# Reshaping a nanobody against a Sulfuricurvum protein

The target is the dinitrogenase iron-molybdenum cofactor biosynthesis protein from Sulfuricurvum.

Target sequence: MHQRIVFPTNEHHGLLSKRDAHFGRANFYTVVKIGADGTIEDVAVVKNEGHKESGCGGAVENICALGADALIVSGIGGSPLKGFAQKGLSVYYDNTSFNVQQSLLAFLDKQLPKMQPEMSCSHH

Starting nanobody, numbered sequentially along its chain: QVQLQESGGGLVQPGGSLRLSCAASGDISSINNMGWYRQSPGKQRELVATILSRGLIVHVYSVKGRFTISRENAKNAWYLQMNSLKPEDTGVYYCHAQLRTGGESWGQGTQVTVSS

Structure prediction before any mutation:
């Protein structure tokens, strides 16, 4: 299981960084690399430079440029979610973990639901 | 409710070994995963190693090849074998259980001091 997982964070304290509820306006993106043997191999912190006007633009382009396999959010709008799906980046929901450490373990233990772009079917 | 009690901490020289034990009691069937965390003064508890519900062992890079987490189901006990200890391993070590109900349980902590 070789994965790169991105967490929007308010801080640059690695695994102990407080998570940011607003993925696009977070001060940082904390990128965790996890090896197939379960070792947390790297924790990198990238400053969020804000939105750009070229390419995909905005937060979707910036986050996809990190080369991650997964993004963990506390909320996301439909348009960004479709943008990530088109780029092949999987988005997962976590509204309970305080820091990256807690959220990472919940993700690895398959406790976080994967967010899907709007389903076409409605039961009402 | 789950109660956790750690033991096995102490003072050890660099290069030495310790084995921490965590005994669990109460509603054992509610435990989803178990792990070891450590804390330096003024900081949050940081992950050392954990066994997830699917059997995956997760550990921080700094303990790779030195620390081994294991489980003894018959005794409802978890262990952290710590070899090749370094001064930076000094801290209070906590046993932690995540519960399927969404809660968690912590032990009271055991001090590990690695010093000449």
């Amino acid at each position: 299981m070789h994965q790169r997982i991105v967490f929007p964070t308010n801080e640059h304290h690695g695994l102990l960084s407080k998570r940011d509820a607003h993925f696009g306006r977070a001060n940082f993106y904390t990128v965790v690399k996890i090896g197939a043997d379960g070792t947390i191999e790297d924790v990198a912190v990238v400053k969020n430079e804000g939105h750009k006007e070229s390419g995909c633009g905005g937060a979707v382009e910036n986050i996809c440029a990190l080369g991650a396999d997964a993004l963990i959010v506390s909320g996301i709008g439909g348009s960004p979610l479709k943008g990530f799906a088109q780029k092949g980046l999987s988005v997962y929901y976590d509204n309970t973990s305080f820091n990256v450490q807690q959220s990472l373990l919940a993700f690895l233990d398959k406790q976080l639901p994967k967010m899907q772009p709007e389903m076409s079917c409605s039961h009402h | 409710q789950v109660q956790l009690q750690e033991s096995g901490g102490g003072l050890v020289q660099p290069g030495g070994s310790l084995r921490l034990s965590c005994a669990a009691s109460g509603d054992i069937s509610s435990i989803n995963n178990m792990g070891w965390y450590r804390q330096s003064p003024g900081k949050q508890r940081e992950l050392v190693a954990t066994i997830l519900s699917r059997g995956l062992i997760v550990h921080v890079y700094s303990v790779k090849g030195r620390f081994t987490i294991s489980r003894e189901n018959a005794k409802n006990a978890w262990y952290l074998q710590m070899n090749s200890l370094k001064p930076e391993d000094t801290g209070v070590y906590y046993c932690h259980a995540q519960l399927r109900t969404g809660g968690e349980s912590w032990g009271q902590g055991t001090q590990v001091t690695v010093s000449s």

Every structure and outcome here is computed, and none rests on a measurement.

## Mutant 1

Do the binder replacements L52T in CDR2 and T101V in CDR3 sacrifice predicted binding strength?

Prediction: No, strength improves, and this mutant becomes the reference, the design that is built on and compared against. Leu52 lay against target Leu108 and Asp109; in a shifted pose, the smaller Thr52 meets target Leu105, as does binder Asn33. Binder position 101 makes no lasting contact either way, suggesting that Thr52 matters more, though neither replacement is tested alone.

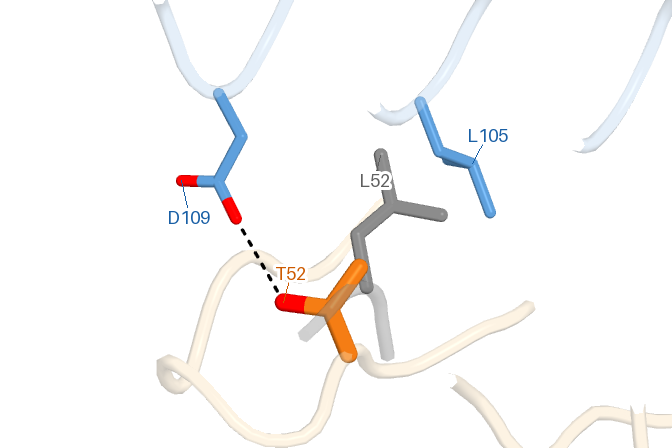
L52T near target Leu105 and Asp109, with the old binder overlaid on the new pose (old side chain gray, new orange, target blue). In every panel, a dashed line is a polar contact in that particular model; the description keeps to bonds found in a majority of the models.

## Mutant 2

Will T50P and T52V, both in CDR2, let the modelled binder engage the target more strongly?

Prediction: No, far less strongly. Both threonines rested against target Leu105, and neither successor keeps a stable contact. Proline may distort the backbone, while valine removes a hydroxyl; their effects cannot be separated.

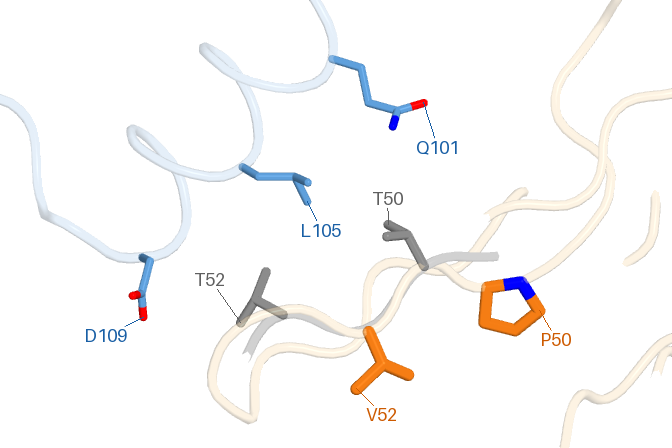
T50P and T52V with target Gln101, Leu105 and Asp109.

## Mutant 3

Do T50N and R54D in CDR2 impair predicted binding to the target?

Prediction: Yes, binding is greatly impaired. Asn50 still touches target Leu105, but Arg54's salt bridge to target Asp109 gives way to two neighboring negative charges, and the pose moves. Repulsion plausibly contributes, despite a new bridge from Asp54 to target Lys110.

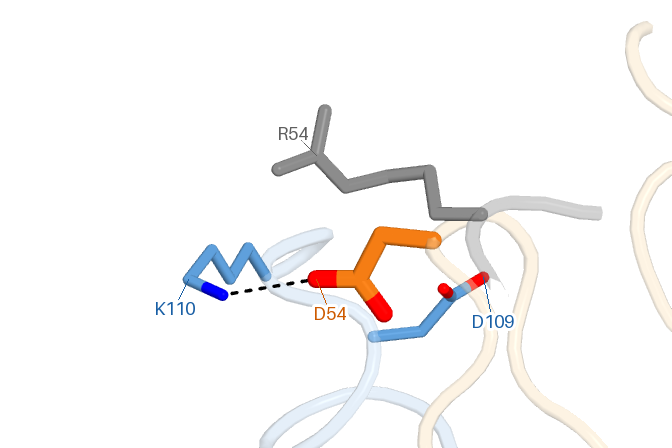
R54D with target Asp109 and Lys110, the old binder overlaid on the new pose.

## Mutant 4

Do T50F and R54Y sacrifice computed binding strength?

Prediction: Yes, much strength is sacrificed. Phe50 reaches target Gln101 as well as Leu105, and Tyr54 lies against target Asp109 and Gln111. Neutral tyrosine cannot keep arginine's salt bridge, and the added aromatic contacts apparently do not compensate.

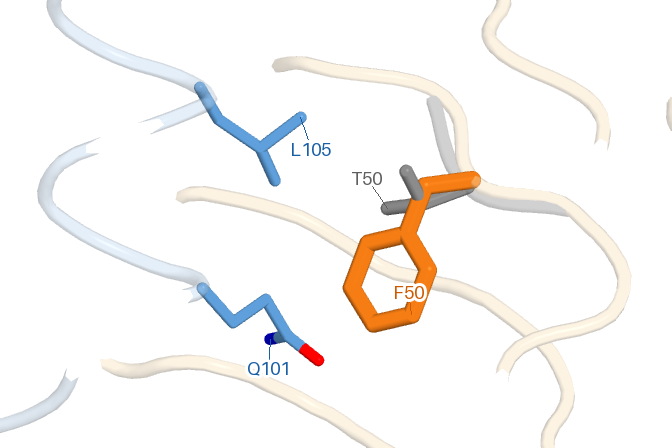
T50F with target Gln101 and Leu105.

## Mutant 5

Will T50F, with Q98G in CDR3, strengthen predicted engagement?

Prediction: No, it weakens sharply. Phe50 stays against target Leu105. Binder Gln98 hydrogen-bonded to target Asn99 and Gln101, whereas glycine, lacking a side chain, only grazes target Gln102. Losing those bonds probably contributes.

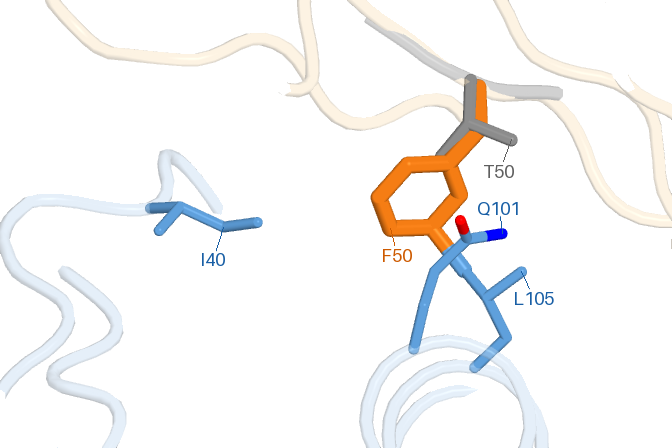
T50F with target Ile40, Gln101 and Leu105.

## Mutant 6

Do T52K and V58S in CDR2 impair modelled binding?

Prediction: Yes, severely. In the reference, both positions touch target Leu105, and Val58 also meets target Ile40. Charged lysine and polar serine seem ill suited to these hydrophobic partners, but the mutant cannot be placed reliably, so its contacts are unknown.

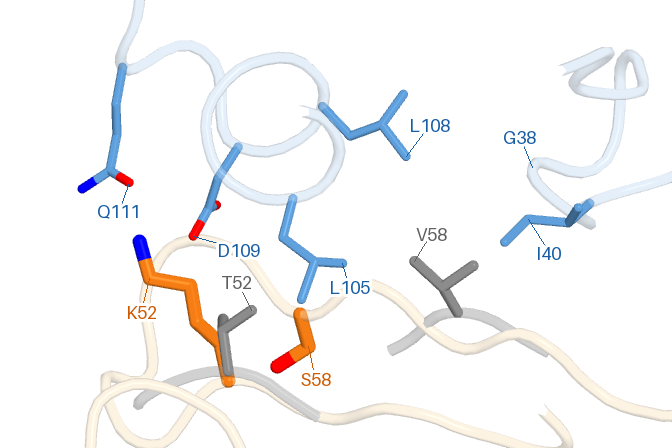
T52K and V58S overlaid on the reference pose, near target Ile40, Leu105 and Asp109.

## Mutant 7

Do T50W and Q98Y give up predicted binding strength?

Prediction: Yes, a great deal. Trp50 keeps contact with target Leu105, but Tyr98 merely brushes target Gln102, without glutamine's hydrogen bonds. Binder Arg54 also loses its salt bridge. The two large rings may be hard to accommodate.

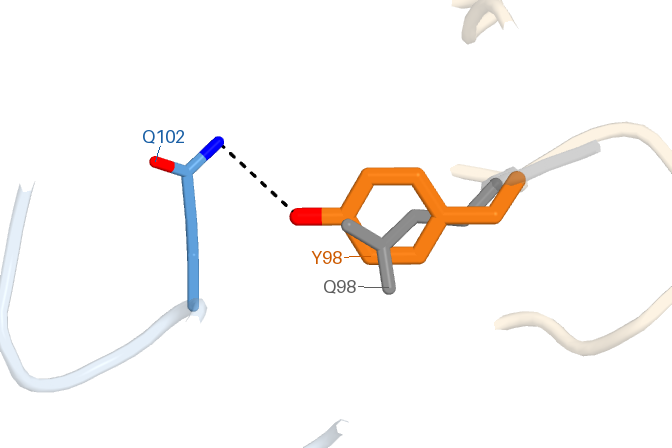
Q98Y with target Gln102, the old binder overlaid on the new pose.

## Mutant 8

Will R54T and V58Y let the modelled binder hold the target more strongly?

Prediction: No, less strongly. Short, neutral Thr54 hardly reaches target Asp109 and cannot form the salt bridge. Tyr58 keeps valine's contact with target Leu105 but trades target Ile40 for Leu108. Either loss could account for the decline.

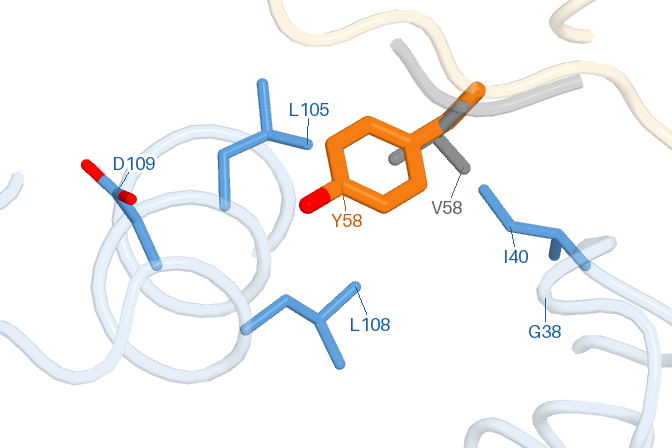
V58Y with target Ile40, Leu105 and Leu108.

## Mutant 9

Do L56A and V58M in CDR2 impair predicted binding?

Prediction: Yes, binding is heavily impaired. Ala56 still touches target Leu108 and Asp109, while Met58 extends beyond valine's partners to target Ile34, Gln101 and Leu104. However, binder Asn33 leaves target Leu105, and framework Tyr37 leaves target Leu16. The longer methionine may unsettle the fit elsewhere, and alanine offers less hydrophobic surface.

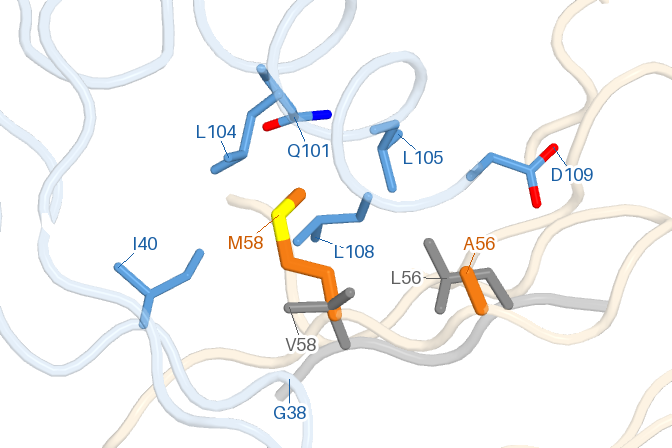
L56A and V58M with target Ile40, Leu104, Leu105 and Leu108.

## Mutant 10

Does T52D, with R100S in CDR3, sacrifice expected binding strength?

Prediction: Yes, strength falls steeply. Thr52 sat against target Leu105, while Arg100 only skimmed target Gln102. No dependable pose emerges, so a penalty for placing aspartate's charge beside leucine remains conjecture.

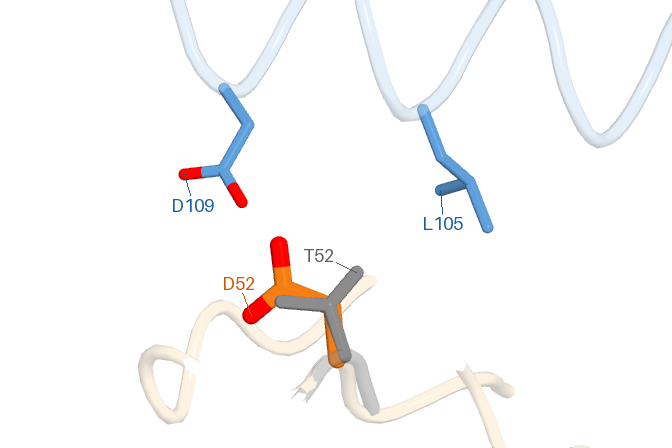
T52D overlaid on the reference pose, near target Leu105 and Asp109.

## Mutant 11

Will R54Y and V58K make predicted engagement stronger?

Prediction: No, much weaker. The replacements remove the charge that paired with target Asp109 and introduce one where valine met target Ile40 and Leu105. Both could be costly, but the pose is too uncertain to show new contacts.

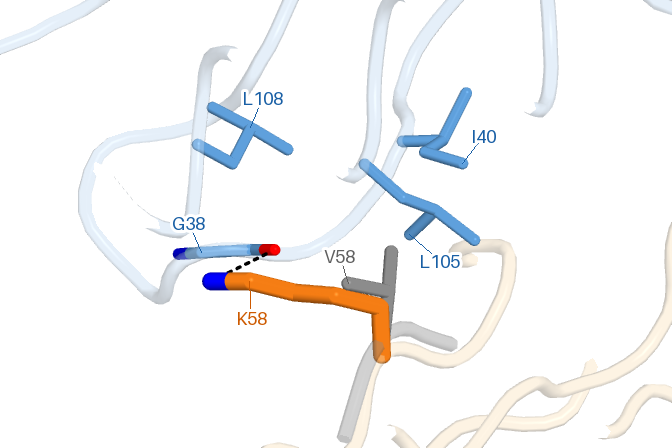
V58K with target Ile40, Leu105 and Leu108.

## Mutant 12

Does L56W, with H96F in CDR3, impair computed binding?

Prediction: Yes, greatly. Trp56 hydrogen-bonds to the backbone of target Leu108 but drops leucine's contact with target Asp109. Phe96 leans on target Gln101, which histidine scarcely reached. Binder Arg54 loses its salt bridge, which may help outweigh these gains.

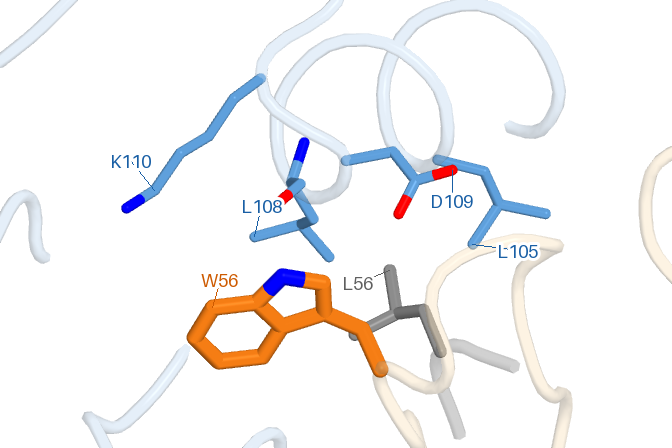
L56W with target Leu105, Leu108 and Asp109.

## Mutant 13

Do Q98Y and E104V in CDR3 sacrifice predicted binding strength?

Prediction: Yes, strength is sacrificed. Tyr98 keeps the hydrogen bond to target Asn99 but not the one to target Gln101. Val104 loses glutamate's faint contacts with target Leu16 and Asn99, and binder Arg54's salt bridge disappears. The missing polar links are a plausible cause.

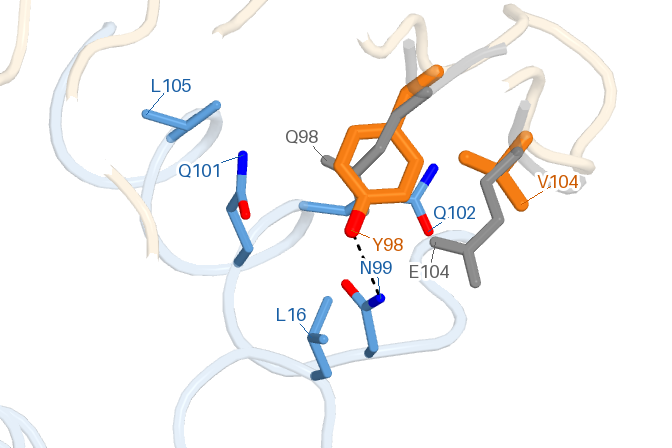
Q98Y and E104V with target Leu16, Asn99, Gln101 and Gln102.

## Mutant 14

Will N32Y in CDR1, with Q98N, let the modelled binder engage the target more strongly?

Prediction: Yes, more strongly, and both replacements join the reference. Asn32 had no stable partner, whereas Tyr32 lies across target Gln102 and Leu105 and hydrogen-bonds to target Gln111. Asn98, a shorter amide, preserves the bonds to target Asn99 and Gln101. The pair seems to widen the interface while keeping that anchor, even though binder Asn33 loses its bond to target Gln101.

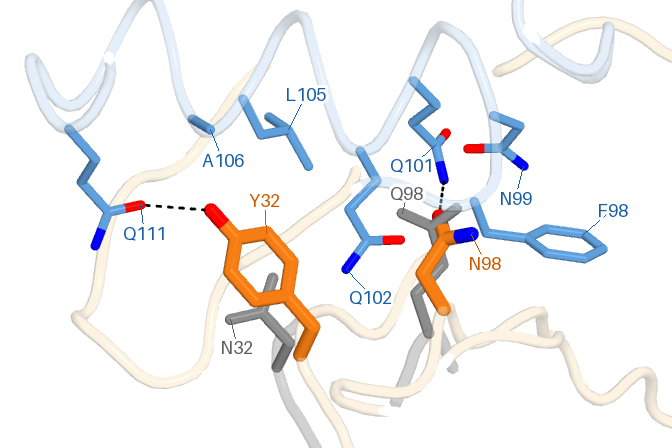
N32Y and Q98N with target Asn99, Gln101, Gln102, Leu105 and Gln111.

## Mutant 15

Do T50I and N98F impair the new reference's predicted binding?

Prediction: Yes, severely. Binder Phe98 meets the target's own Phe98 but cannot make asparagine's hydrogen bonds. Ile50 touches target Gln101 and Leu105, while binder Thr52 loses that leucine. Extra hydrophobic contact appears a poor substitute.

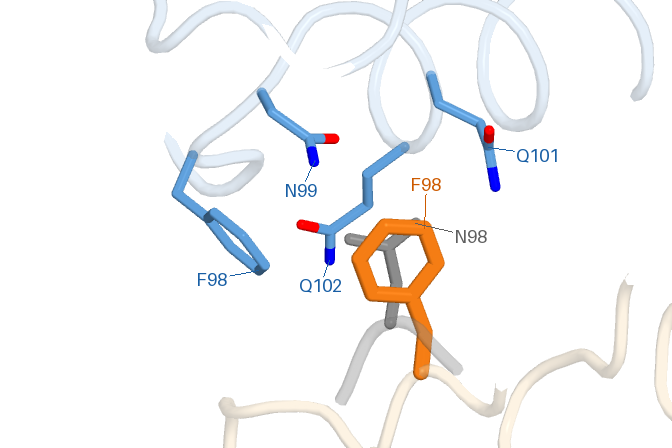
Binder N98F with target Phe98, Asn99, Gln101 and Gln102.

## Mutant 16

Do Y32I and N33W in CDR1 sacrifice modelled binding strength?

Prediction: Yes, much of it. Ile32 only grazes target Gln102, surrendering tyrosine's contacts with target Leu105 and Gln111. Trp33 adds target Gln102 and Ala106 to asparagine's Leu105 contact, but this neighboring ring apparently cannot stand in for tyrosine.

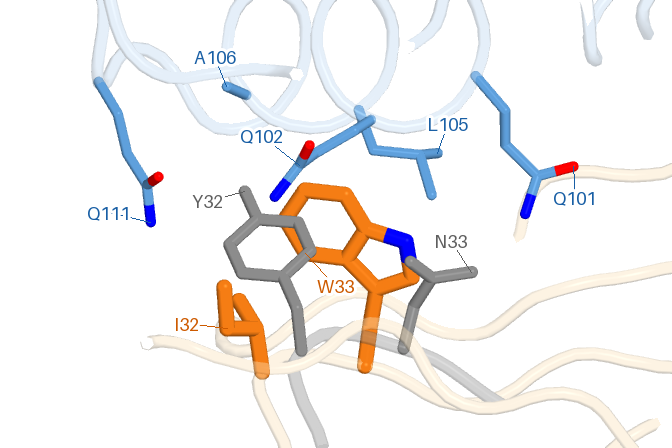
Y32I and N33W with target Gln102, Leu105, Ala106 and Gln111.

## Mutant 17

Will H59K in CDR2 and G103P in CDR3 let the modelled binder engage more strongly?

Prediction: No, about as strongly, so the reference stands. Lys59 keeps histidine's backbone hydrogen bond to target Ile40, which probably explains the tolerance. Pro103 meets target Phe98 more fully than glycine did, while binder Tyr32 loses its bond to target Gln111.

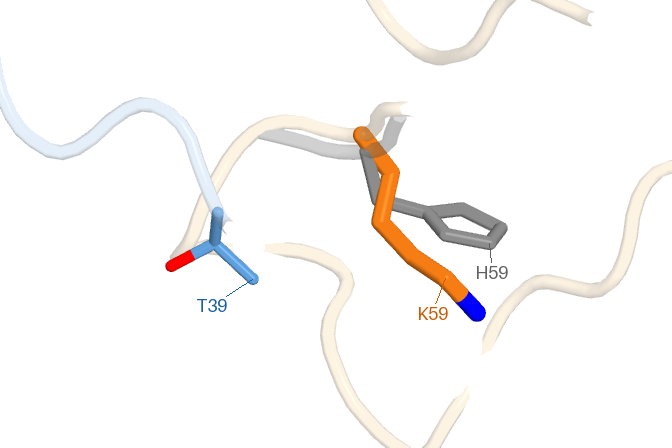
H59K with target Thr39.

## Mutant 18

Do V58A and N98S impair expected binding?

Prediction: Yes, binding is greatly impaired. Ala58 scarcely reaches target Ile40 and Leu105, where valine fitted closely. Ser98 bonds to target Gln101 but no longer to target Asn99. Both side chains may simply be too short.

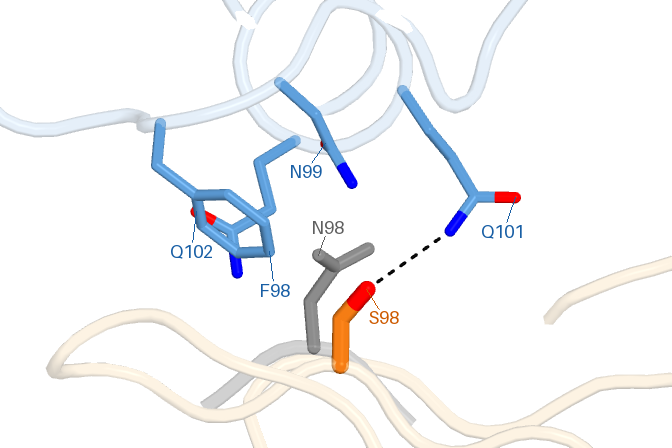
N98S with target Asn99, Gln101 and Gln102.

## Mutant 19

Do N33V and T50L sacrifice predicted binding strength?

Prediction: Yes, strength drops. Both positions keep contact with target Leu105, and Leu50 adds target Gln101. These local contacts do not explain the decline, which may instead reflect binder Asn98 losing target Asn99 and Gln102.

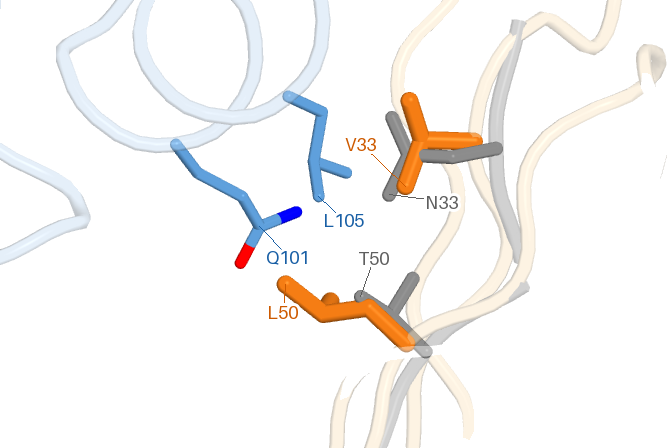
N33V and T50L with target Gln101 and Leu105.

## What this target wants from a binder

The best design is mutant 14, carrying N32Y, L52T, Q98N and T101V. It is predicted to bind far better than the start.

Final sequence: QVQLQESGGGLVQPGGSLRLSCAASGDISSIYNMGWYRQSPGKQRELVATITSRGLIVHVYSVKGRFTISRENAKNAWYLQMNSLKPEDTGVYYCHANLRVGGESWGQGTQVTVSS

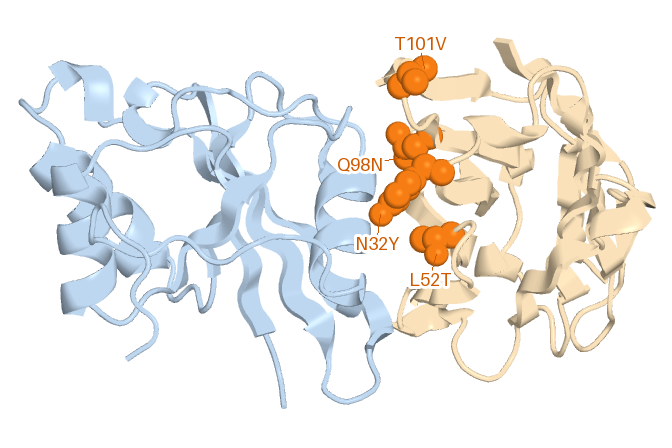
The final complex, with the target pale blue, the binder pale orange and the side chains changed from the start as orange spheres.

The predictions favor compact side chains around target Leu105: threonine at binder positions 50 and 52, and hydrophobic valine at 58, which also meets target Ile40. Binder Leu56 and Tyr32 extend this cover, with the tyrosine reaching target Gln102 and Gln111.

Among polar contacts, they favor a positive Arg54 opposite target Asp109, and an amide at binder position 98 that bonds to both target Asn99 and Gln101. Binder position 59 bonds through its backbone and accepts histidine or lysine. In the nanobody framework, Tyr37 bonds to target Gln101, Tyr61 to the backbone of target Ile40, and Lys64 pairs with target Asp37.

The predictions disfavor proline or bulkier residues at binder position 50, charge at 52 or 58, shrinking or enlarging Val58, removing the positive charge at 54, and giving up the amide at 98. Because all replacements come in pairs, these preferences for individual positions remain inferences.